A minibinder for a Bacillaceae zinc ribbon domain-containing protein

The binder covers a surface of strands, loops and neighbouring helices on its target, a zinc ribbon domain-containing protein from Bacillaceae. Aromatic side chains lie there among charged and polar ones. All structures and changes in binding described here come from computation, and none is measured.

Target sequence, possibly a single domain of the protein: MKAWHTQDINGEMQEIVFAETRAKAIYQSEAYGWTDYINVRIKRARYADGLEGNPKQLKQSMLENGWWFECDSCLTHVDIENLINQPIVTNNGKVMCDTCFNKKFNRRSNNELK

Starting binder, 88 residues: MTIEELEALADTLPPKPRVAYRAFLALVKARPASKAEQDNFQRAWVQLKRLMRPDEAMRKIYVLVRDYLLAEGFEIYPDDGEKGDEPY

Co-folded model of the target and the binder:
């Protein structure tokens, strides 16, 4: 389904919405609950087309296309240009910094090999 | 944590985040019931995040509030991220 980047007039609520038409995307958007229909900022997000059923690939595509997030664990800014602390997307679509992901999921499996 | 413990953390914040933090906790205590109250609550939550995210100490406090809200059954929207300004 077509993906749409929607946001309120101030860019405070941004999201990807899946809908067949621009008007349907506006009505489905959270931005519509924050402002009037004519004030919803909206454009095509072709890079996210067809990803409504795949939250991991959706967030990965968004990161590759100029989106940034806060780490789900520590709330630090994460984007694809951070060469030191790269974003990791979990299978359920959570975005984490590399540091928090490795701390939570990596260290203890190595210690158990003995 | 209790709401009273969260309110006490306000004194550790710089003036502008502190005002927003206290105003937000007042909305938490009032418990949004109508759609209009819930929309206002969500807007205040997002605006508070934007004021507190620049600093590590403030982010820790924000996460404590988030955990409280989830434990108490408040509806908060998931983080959908932000796209940088584009020329469109």
């Amino acid at each position: 389904m077509k993906a749409w980047h929607t946001q309120d007039i101030n860019g405070e609520m941004q999201e990807i919405v899946f809908a067949e038409t621009r008007a349907k995307a506006i009505y489905q958007s959270e931005a519509y609950g924050w402002t009037d229909y004519i004030n919803v900022r909206i454009k095509r997000a072709r890079y996210a087309d067809g990803l409504e059923g795949n939250p991991k690939q959706l967030k990965q595509s968004m990161l590759e296309n100029g989106w940034w997030f806060e780490c789900d664990s520590c709330l630090t800014h994460v984007d694809i240009e951070n060469l030191i602390n790269q974003p990791i997307v979990t299978n359920n679509g959570k975005v984490m910094c590399d540091t928090c992901f490795n701390k939570k999921f990596n260290r203890r499996s190595n210690n158990e090999l003995k | 944590m209790t709401i009273e413990e969260l309110e006490a953390l306000a004194d550790t914040l710089p003036p502008k985040p502190r005002v927003a933090y206290r105003a937000f906790l007042a909305l938490v205590k009032a418990r949004p019931a109508s759609k209009a109250e819930q929309d206002n609550f969500q807007r205040a939550w997002v605006q508070l995040k934007r004021l507190m995210r620049p600093d590590e100490a403030m982010r820790k406090i924000y996460v404590l509030v988030r955990d409280y809200l989830l434990a108490e059954g408040f509806e908060i929207y998931p983080d959908d991220g932000e796209k940088g300004d584009e020329p469109y």

Each design makes one or more swaps in the incumbent, the best binder so far. The starting binder is the first incumbent.

1. Q: Does swapping Asp80 to Pro, in the binder's strand, weaken or strengthen its association with the target? A: It weakens the predicted association. Neither version settles reliably on the target, so contacts cannot explain why. Proline lacks a backbone NH and restricts the chain's shape, which may suit a strand poorly. The starting binder stays.

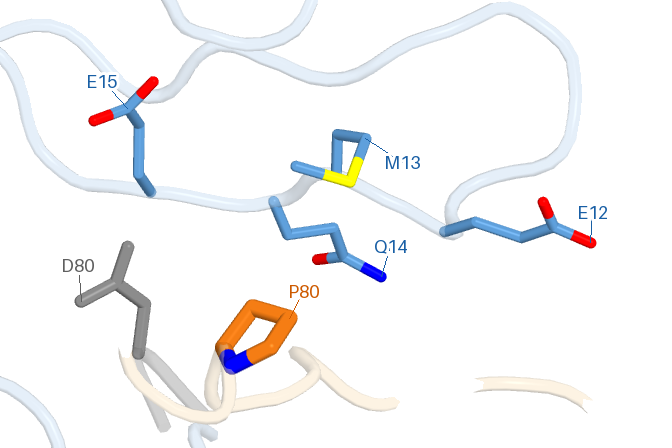
Asp80 to Pro, with the old side chain in gray, the new one in orange and target Glu12, Met13, Gln14 and Glu15 in blue. Dashes in these pictures mark polar contacts in a single prediction; some don't hold up in repeat predictions, and the text doesn't count them.

2. Q: True or false: the variant with Arg53 to Ser, in the binder's third helix, binds about as well as the incumbent? A: False; it is predicted to bind worse. Both placements are uncertain, though losing a long, positive side chain could be costly against a surface with several acidic residues. Arg53 is kept.

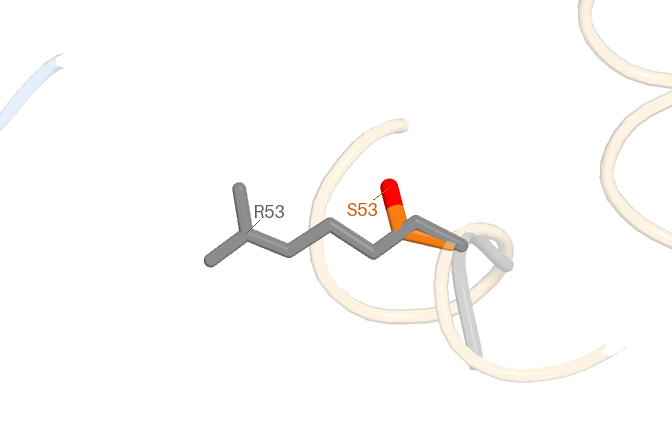
Arg53 to Ser, with the old binder laid onto the new pose and no target residue near enough to draw.

3. Q: After Arg53 to Tyr in the third helix and Tyr88 to Glu at the tip of the tail, does the binder attach better? A: No, it is expected to attach less well. Again there is no dependable structure to read. Both replacements for Arg53 remove a positive charge, a possible common cause, but here the tail swap may share the blame. Neither is adopted.

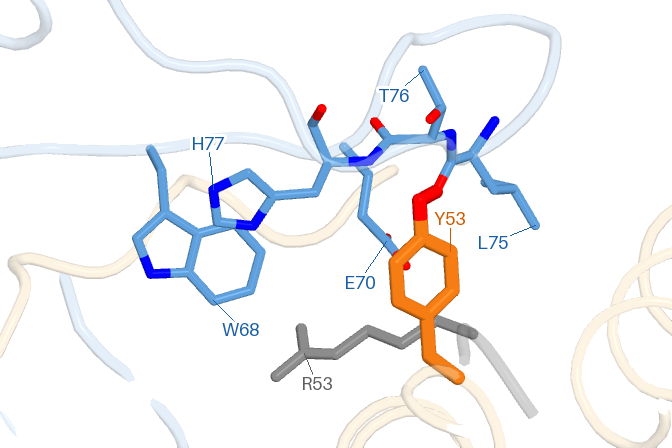
Arg53 to Tyr, with target Trp68, Glu70, Leu75, Thr76 and His77.

4. Q: Relative to the incumbent, would Glu82 to Lys, in the binder's strand, be expected to raise or lower binding? A: Neither; predicted binding is about unchanged. With neither binder clearly positioned, this charge reversal says little about what the site prefers in a settled complex. Glu82 remains.

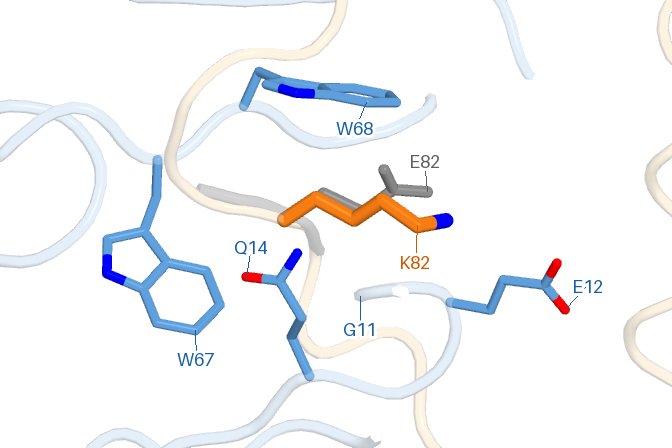
Glu82 to Lys, with target Gly11, Glu12, Gln14, Trp67 and Trp68.

5. Q: Does Asp80 to Ala, in the binder's strand, weaken or strengthen the association? A: It strengthens the computed association. The binder now takes a definite position, with Ala80 just brushing target Phe69. A small, uncharged methyl group probably suits this aromatic neighbour better than a carboxylate does. Proline also removes the charge but fares worse, so alanine's ordinary backbone may matter too. This design becomes the incumbent.

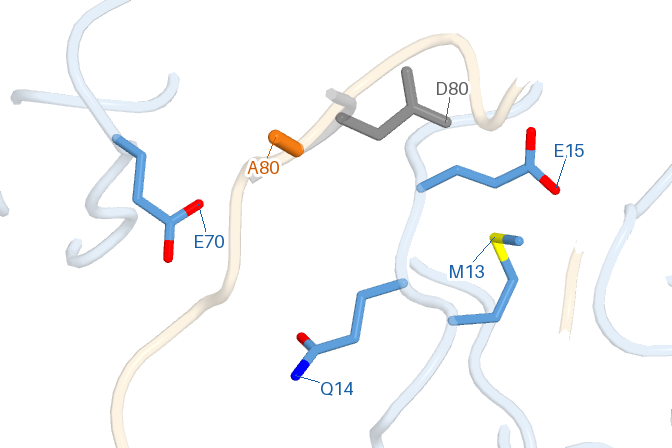
Asp80 to Ala, with target Met13, Gln14, Glu15 and Glu70.

6. Q: True or false: the variant with Lys83 to Asp, in the loop after the binder's strand, binds about as well as the incumbent? A: False; its predicted binding is far worse. Lys83 rests against target His5 and Trp67. It also hydrogen-bonds through its backbone to target Gln14, and through its side chain to the backbone of target Asn65. With Asp, the binder has no reliable placement. A short, negative side chain presumably cannot replace lysine's long carbon stem or its hydrogen-bond donor. Lys83 stays.

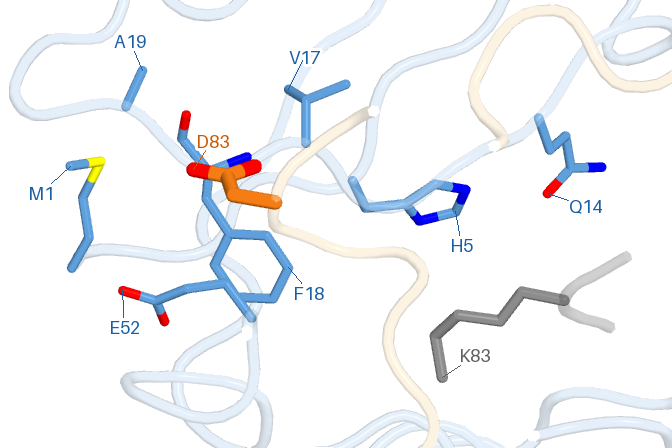
Lys83 to Asp, with the variant laid onto the earlier design's pose and target residues including His5, Gln14, Val17 and Phe18.

7. Q: After Asp39 to Tyr in the third helix, Asp79 to Gly just before the strand and Tyr88 to Phe in the tail, does the binder attach better? A: Yes, it is predicted to attach better. Asp39 touches target Gly33 but sits near the like charge of target Glu30, whereas Tyr39 is neutral and lies against Gly33 and Trp34. Asp79 only grazes target Lys59, while Gly79 makes backbone hydrogen bonds with target Glu70. Neither residue at binder position 88 keeps a lasting contact. The whole binder also shifts. Its Arg43 gains a salt bridge to target Glu12 and its Arg53 reaches target His77, while other contacts go, including the backbone bond from its Glu82 to target Trp68. Relief of repulsion and new backbone pairing are plausible causes, but no swap is tested alone. All three carry forward.

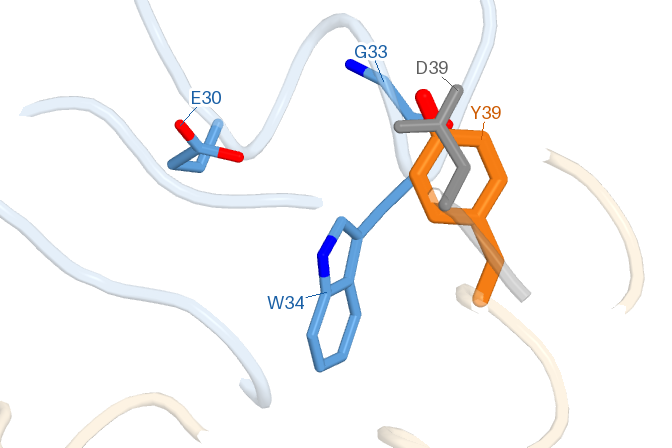
Asp39 to Tyr, with target Glu30, Gly33 and Trp34.

8. Q: Would Gln47 to His in the third helix, with Ala80 to Trp and Gly81 to Trp in the strand, be expected to raise or lower binding? A: Lower it, and by a large predicted margin. In the incumbent, Gln47 skims target Glu12, Ala80 nestles against target Trp67 and Phe69, and Gly81 pairs with the backbone of target Trp68. The variant finds no clear resting place. Two bulky rings may crowd a strand that runs so close to the target, although the three effects cannot be separated. All are dropped.

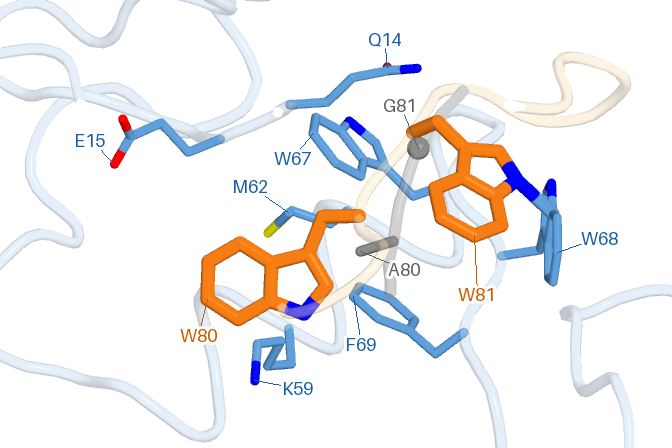
Ala80 to Trp and Gly81 to Trp, with target residues including Gln14, Trp67, Trp68 and Phe69.

9. Q: Does Gly81 to Arg alone, in the binder's strand, weaken or strengthen the association? A: It greatly weakens the modelled association. Gly81 hydrogen-bonds through its backbone to target Trp68, and with Arg there the binder's position becomes uncertain. Glycine's lack of a side chain probably lets the backbones approach closely. The incumbent holds.

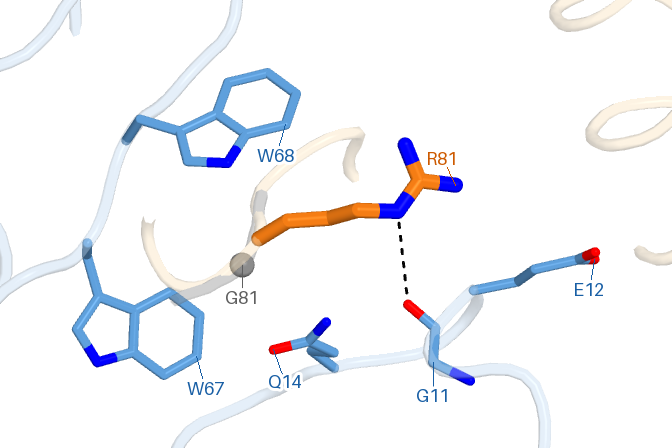
Gly81 to Arg, with target Gly11, Glu12, Gln14, Trp67 and Trp68.

10. Q: True or false: the variant with Arg66 to Ile, in the binder's fourth helix, binds about as well as the incumbent? A: False; it is computed to bind far worse. Arg66 hydrogen-bonds to the backbone of target Asp72 and Ser73 and leans on Leu75 in the same loop. The Ile variant gives no trustworthy arrangement. Its side chain is short and cannot donate hydrogen bonds, which suggests that a hydrophobic group alone is insufficient here. Arg66 is kept.

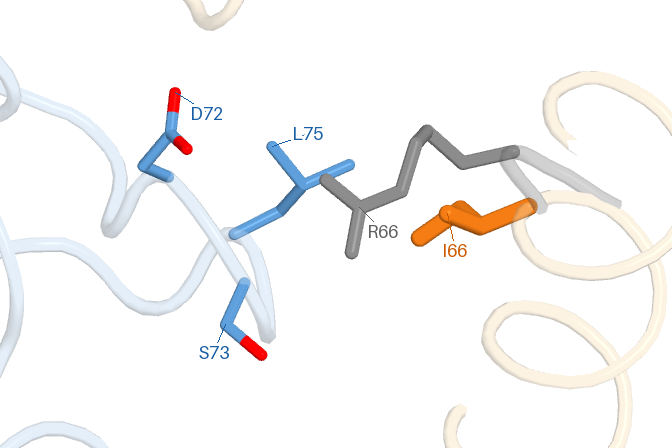
Arg66 to Ile, with target Asp72, Ser73 and Leu75.

11. Q: After Tyr62 to Leu, in the fourth helix, does the binder attach better? A: Yes, far better in the prediction. Tyr62 presses against target Leu75, whereas Leu62 hardly reaches it, so the direct contact does not explain the gain. Elsewhere, binder Arg53 comes to lie against target Trp68 and Leu75, trading its hydrogen bond with target His77 for one to the Leu75 backbone, and binder Lys49 leaves target Glu70. The smaller side chain may give the target loop room to settle against Arg53. This design is the new incumbent.

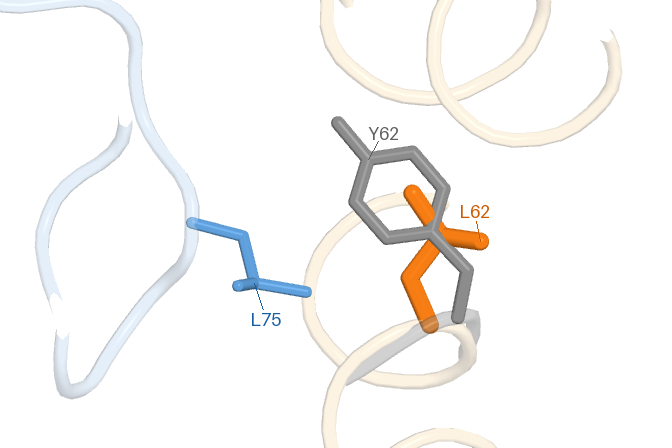
Tyr62 to Leu, with target Leu75.

12. Q: Relative to the incumbent, would Tyr39 to Phe, in the third helix, be expected to raise or lower binding? A: Neither; predicted binding stays about level. Tyr39 lies against target Trp34, and Phe39 meets both Trp34 and Gly33. The hydroxyl therefore seems dispensable while a ring is present. Tyr39 remains.

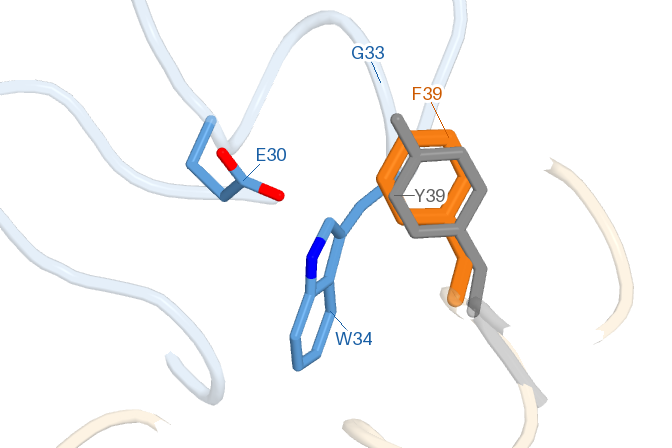
Tyr39 to Phe, with target Glu30, Gly33 and Trp34.

13. Q: Do Glu86 to Asn and Phe88 to Lys, both in the binder's tail, weaken or strengthen the association? A: They are predicted to do neither. Glu86 rests on target Trp68, while Asn86 only brushes that residue and target Gly11 and Gln14. Phe88 has no regular partner, while Lys88 reaches target His77. Binder Arg53 also stops leaning on target Leu75. Gains and losses may cancel, or these tail positions may matter little. The incumbent is unchanged.

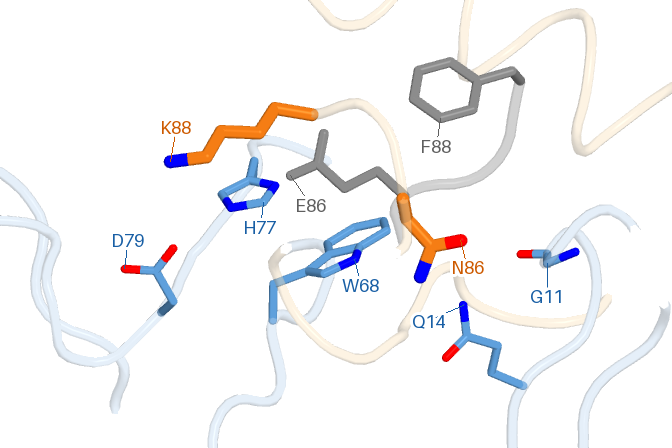
Glu86 to Asn and Phe88 to Lys, with target Gly11, Gln14, Trp68, His77 and Asp79.

14. Q: True or false: the variant with Gln42 to Thr in the third helix and Arg66 to Ala in the fourth binds about as well as the incumbent? A: False; it is expected to bind far worse. Gln42 sits against target Trp34, but Thr42 merely grazes Trp34 and Met13. Ala66 keeps none of arginine's hold on target Asp72, Ser73 and Leu75. Binder Tyr39 also loses target Trp34, and new contacts, such as a salt bridge from binder Arg50 to target Glu12, evidently do not compensate. Design 10 makes the loss of Arg66 a likely cause, though Thr42 may contribute. Neither swap is kept.

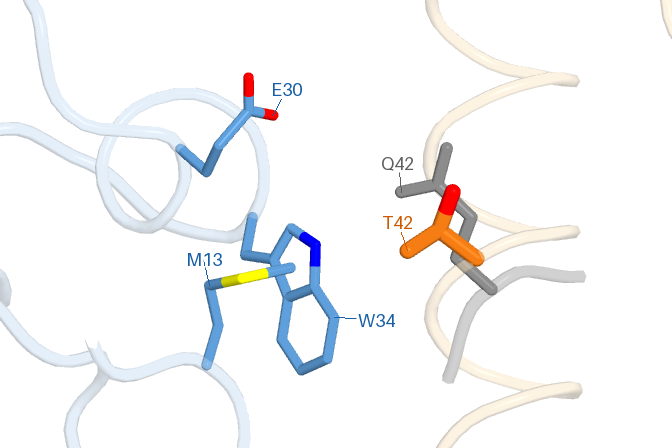
Gln42 to Thr, with target Met13, Glu30 and Trp34.

15. Q: After Gly81 to Asn, in the strand, does the binder attach better? A: No, it is modelled as attaching less well. Asn81 meets target Gln14 but loses glycine's backbone pairing with target Trp68. The penalty is milder than with Arg, yet even a modest side chain appears to disturb the strand's fit. Gly81 stays.

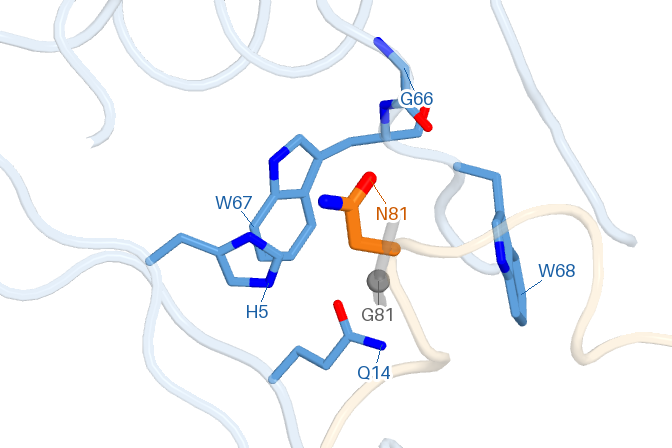
Gly81 to Asn, with target His5, Gln14, Gly66, Trp67 and Trp68.

16. Q: Would Gly79 to Asp and Asp85 to Ala, in the loops flanking the binder's strand, be expected to raise or lower binding? A: Raise it, according to the prediction. Asp79, the starting residue, keeps glycine's backbone hydrogen bonds to target Glu70 and adds contact with target Trp68, despite lying near Glu70's negative charge. Ala85 lightly touches target Gln7 and Gln14, as Asp85 does, and also His5. Binder Arg43 gains a hydrogen bond to the backbone of target Trp34, and binder Gln47 and Lys49 settle against target Glu12 and Glu70, respectively. Either swap could supply the gain, but the pairing at position 79 evidently does not require glycine. Both are kept.

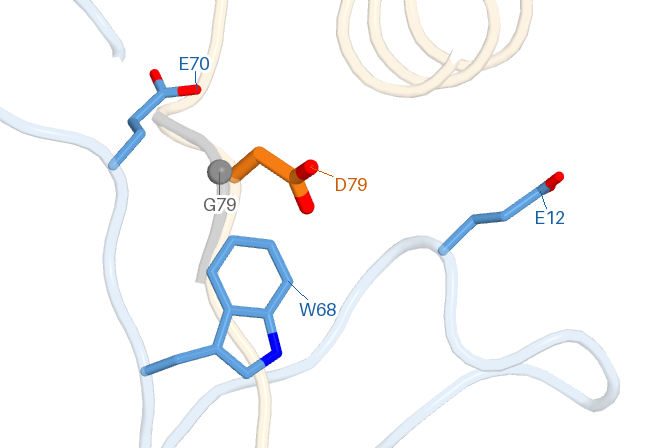
Gly79 to Asp, with target Glu12, Trp68 and Glu70.

Design 16 is the best overall, with a confidently modelled interface and far better predicted binding than the start. It carries Asp39 to Tyr, Tyr62 to Leu, Asp80 to Ala, Asp85 to Ala and Tyr88 to Phe.

Final sequence: MTIEELEALADTLPPKPRVAYRAFLALVKARPASKAEQYNFQRAWVQLKRLMRPDEAMRKILVLVRDYLLAEGFEIYPDAGEKGAEPF

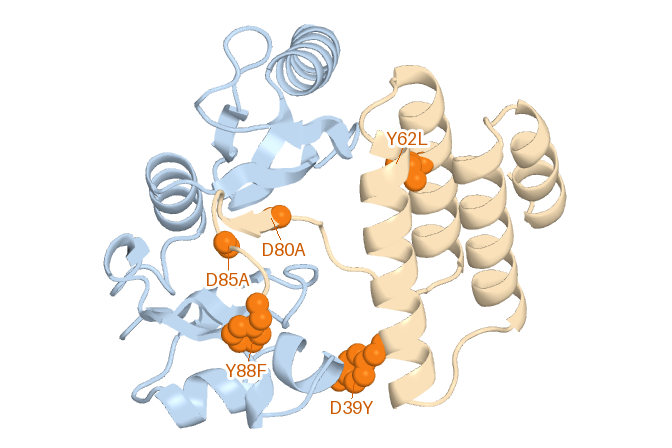
The whole final complex, with the target in pale blue, the binder in pale orange and side chains that differ from the start as orange spheres.

Against this target, the predictions favor a short binder strand that runs close enough to pair backbones, with position 79 bonded to target Glu70 and position 81 to target Trp68. They prefer glycine at 81 and a small, nonpolar alanine at 80, beside target Trp67 and Phe69. Just beyond, they prefer lysine to aspartate at binder position 83, which in the final model forms salt bridges with target Asp79 and Glu81.

On the binder's helices, they favor arginine at 66 for hydrogen bonds to the backbone of target Asp72 and Ser73, and arginine at 53 to reach target Glu70 and the loop from Leu75 to His77. Leucine is much preferred to tyrosine at binder position 62. At 39, tyrosine and phenylalanine serve about equally against target Trp34. Binder Arg43 and Lys49 add salt bridges to target Glu12 and Glu70, though no swap tests them.

The predictions argue against proline or aspartate at binder position 80, added bulk at 81, an acid at 83 and the loss of Arg53 or Arg66. More tentatively, they disfavor an acid at 39 beside target Glu30, while the tail positions 86 and 88 appear to allow more freedom.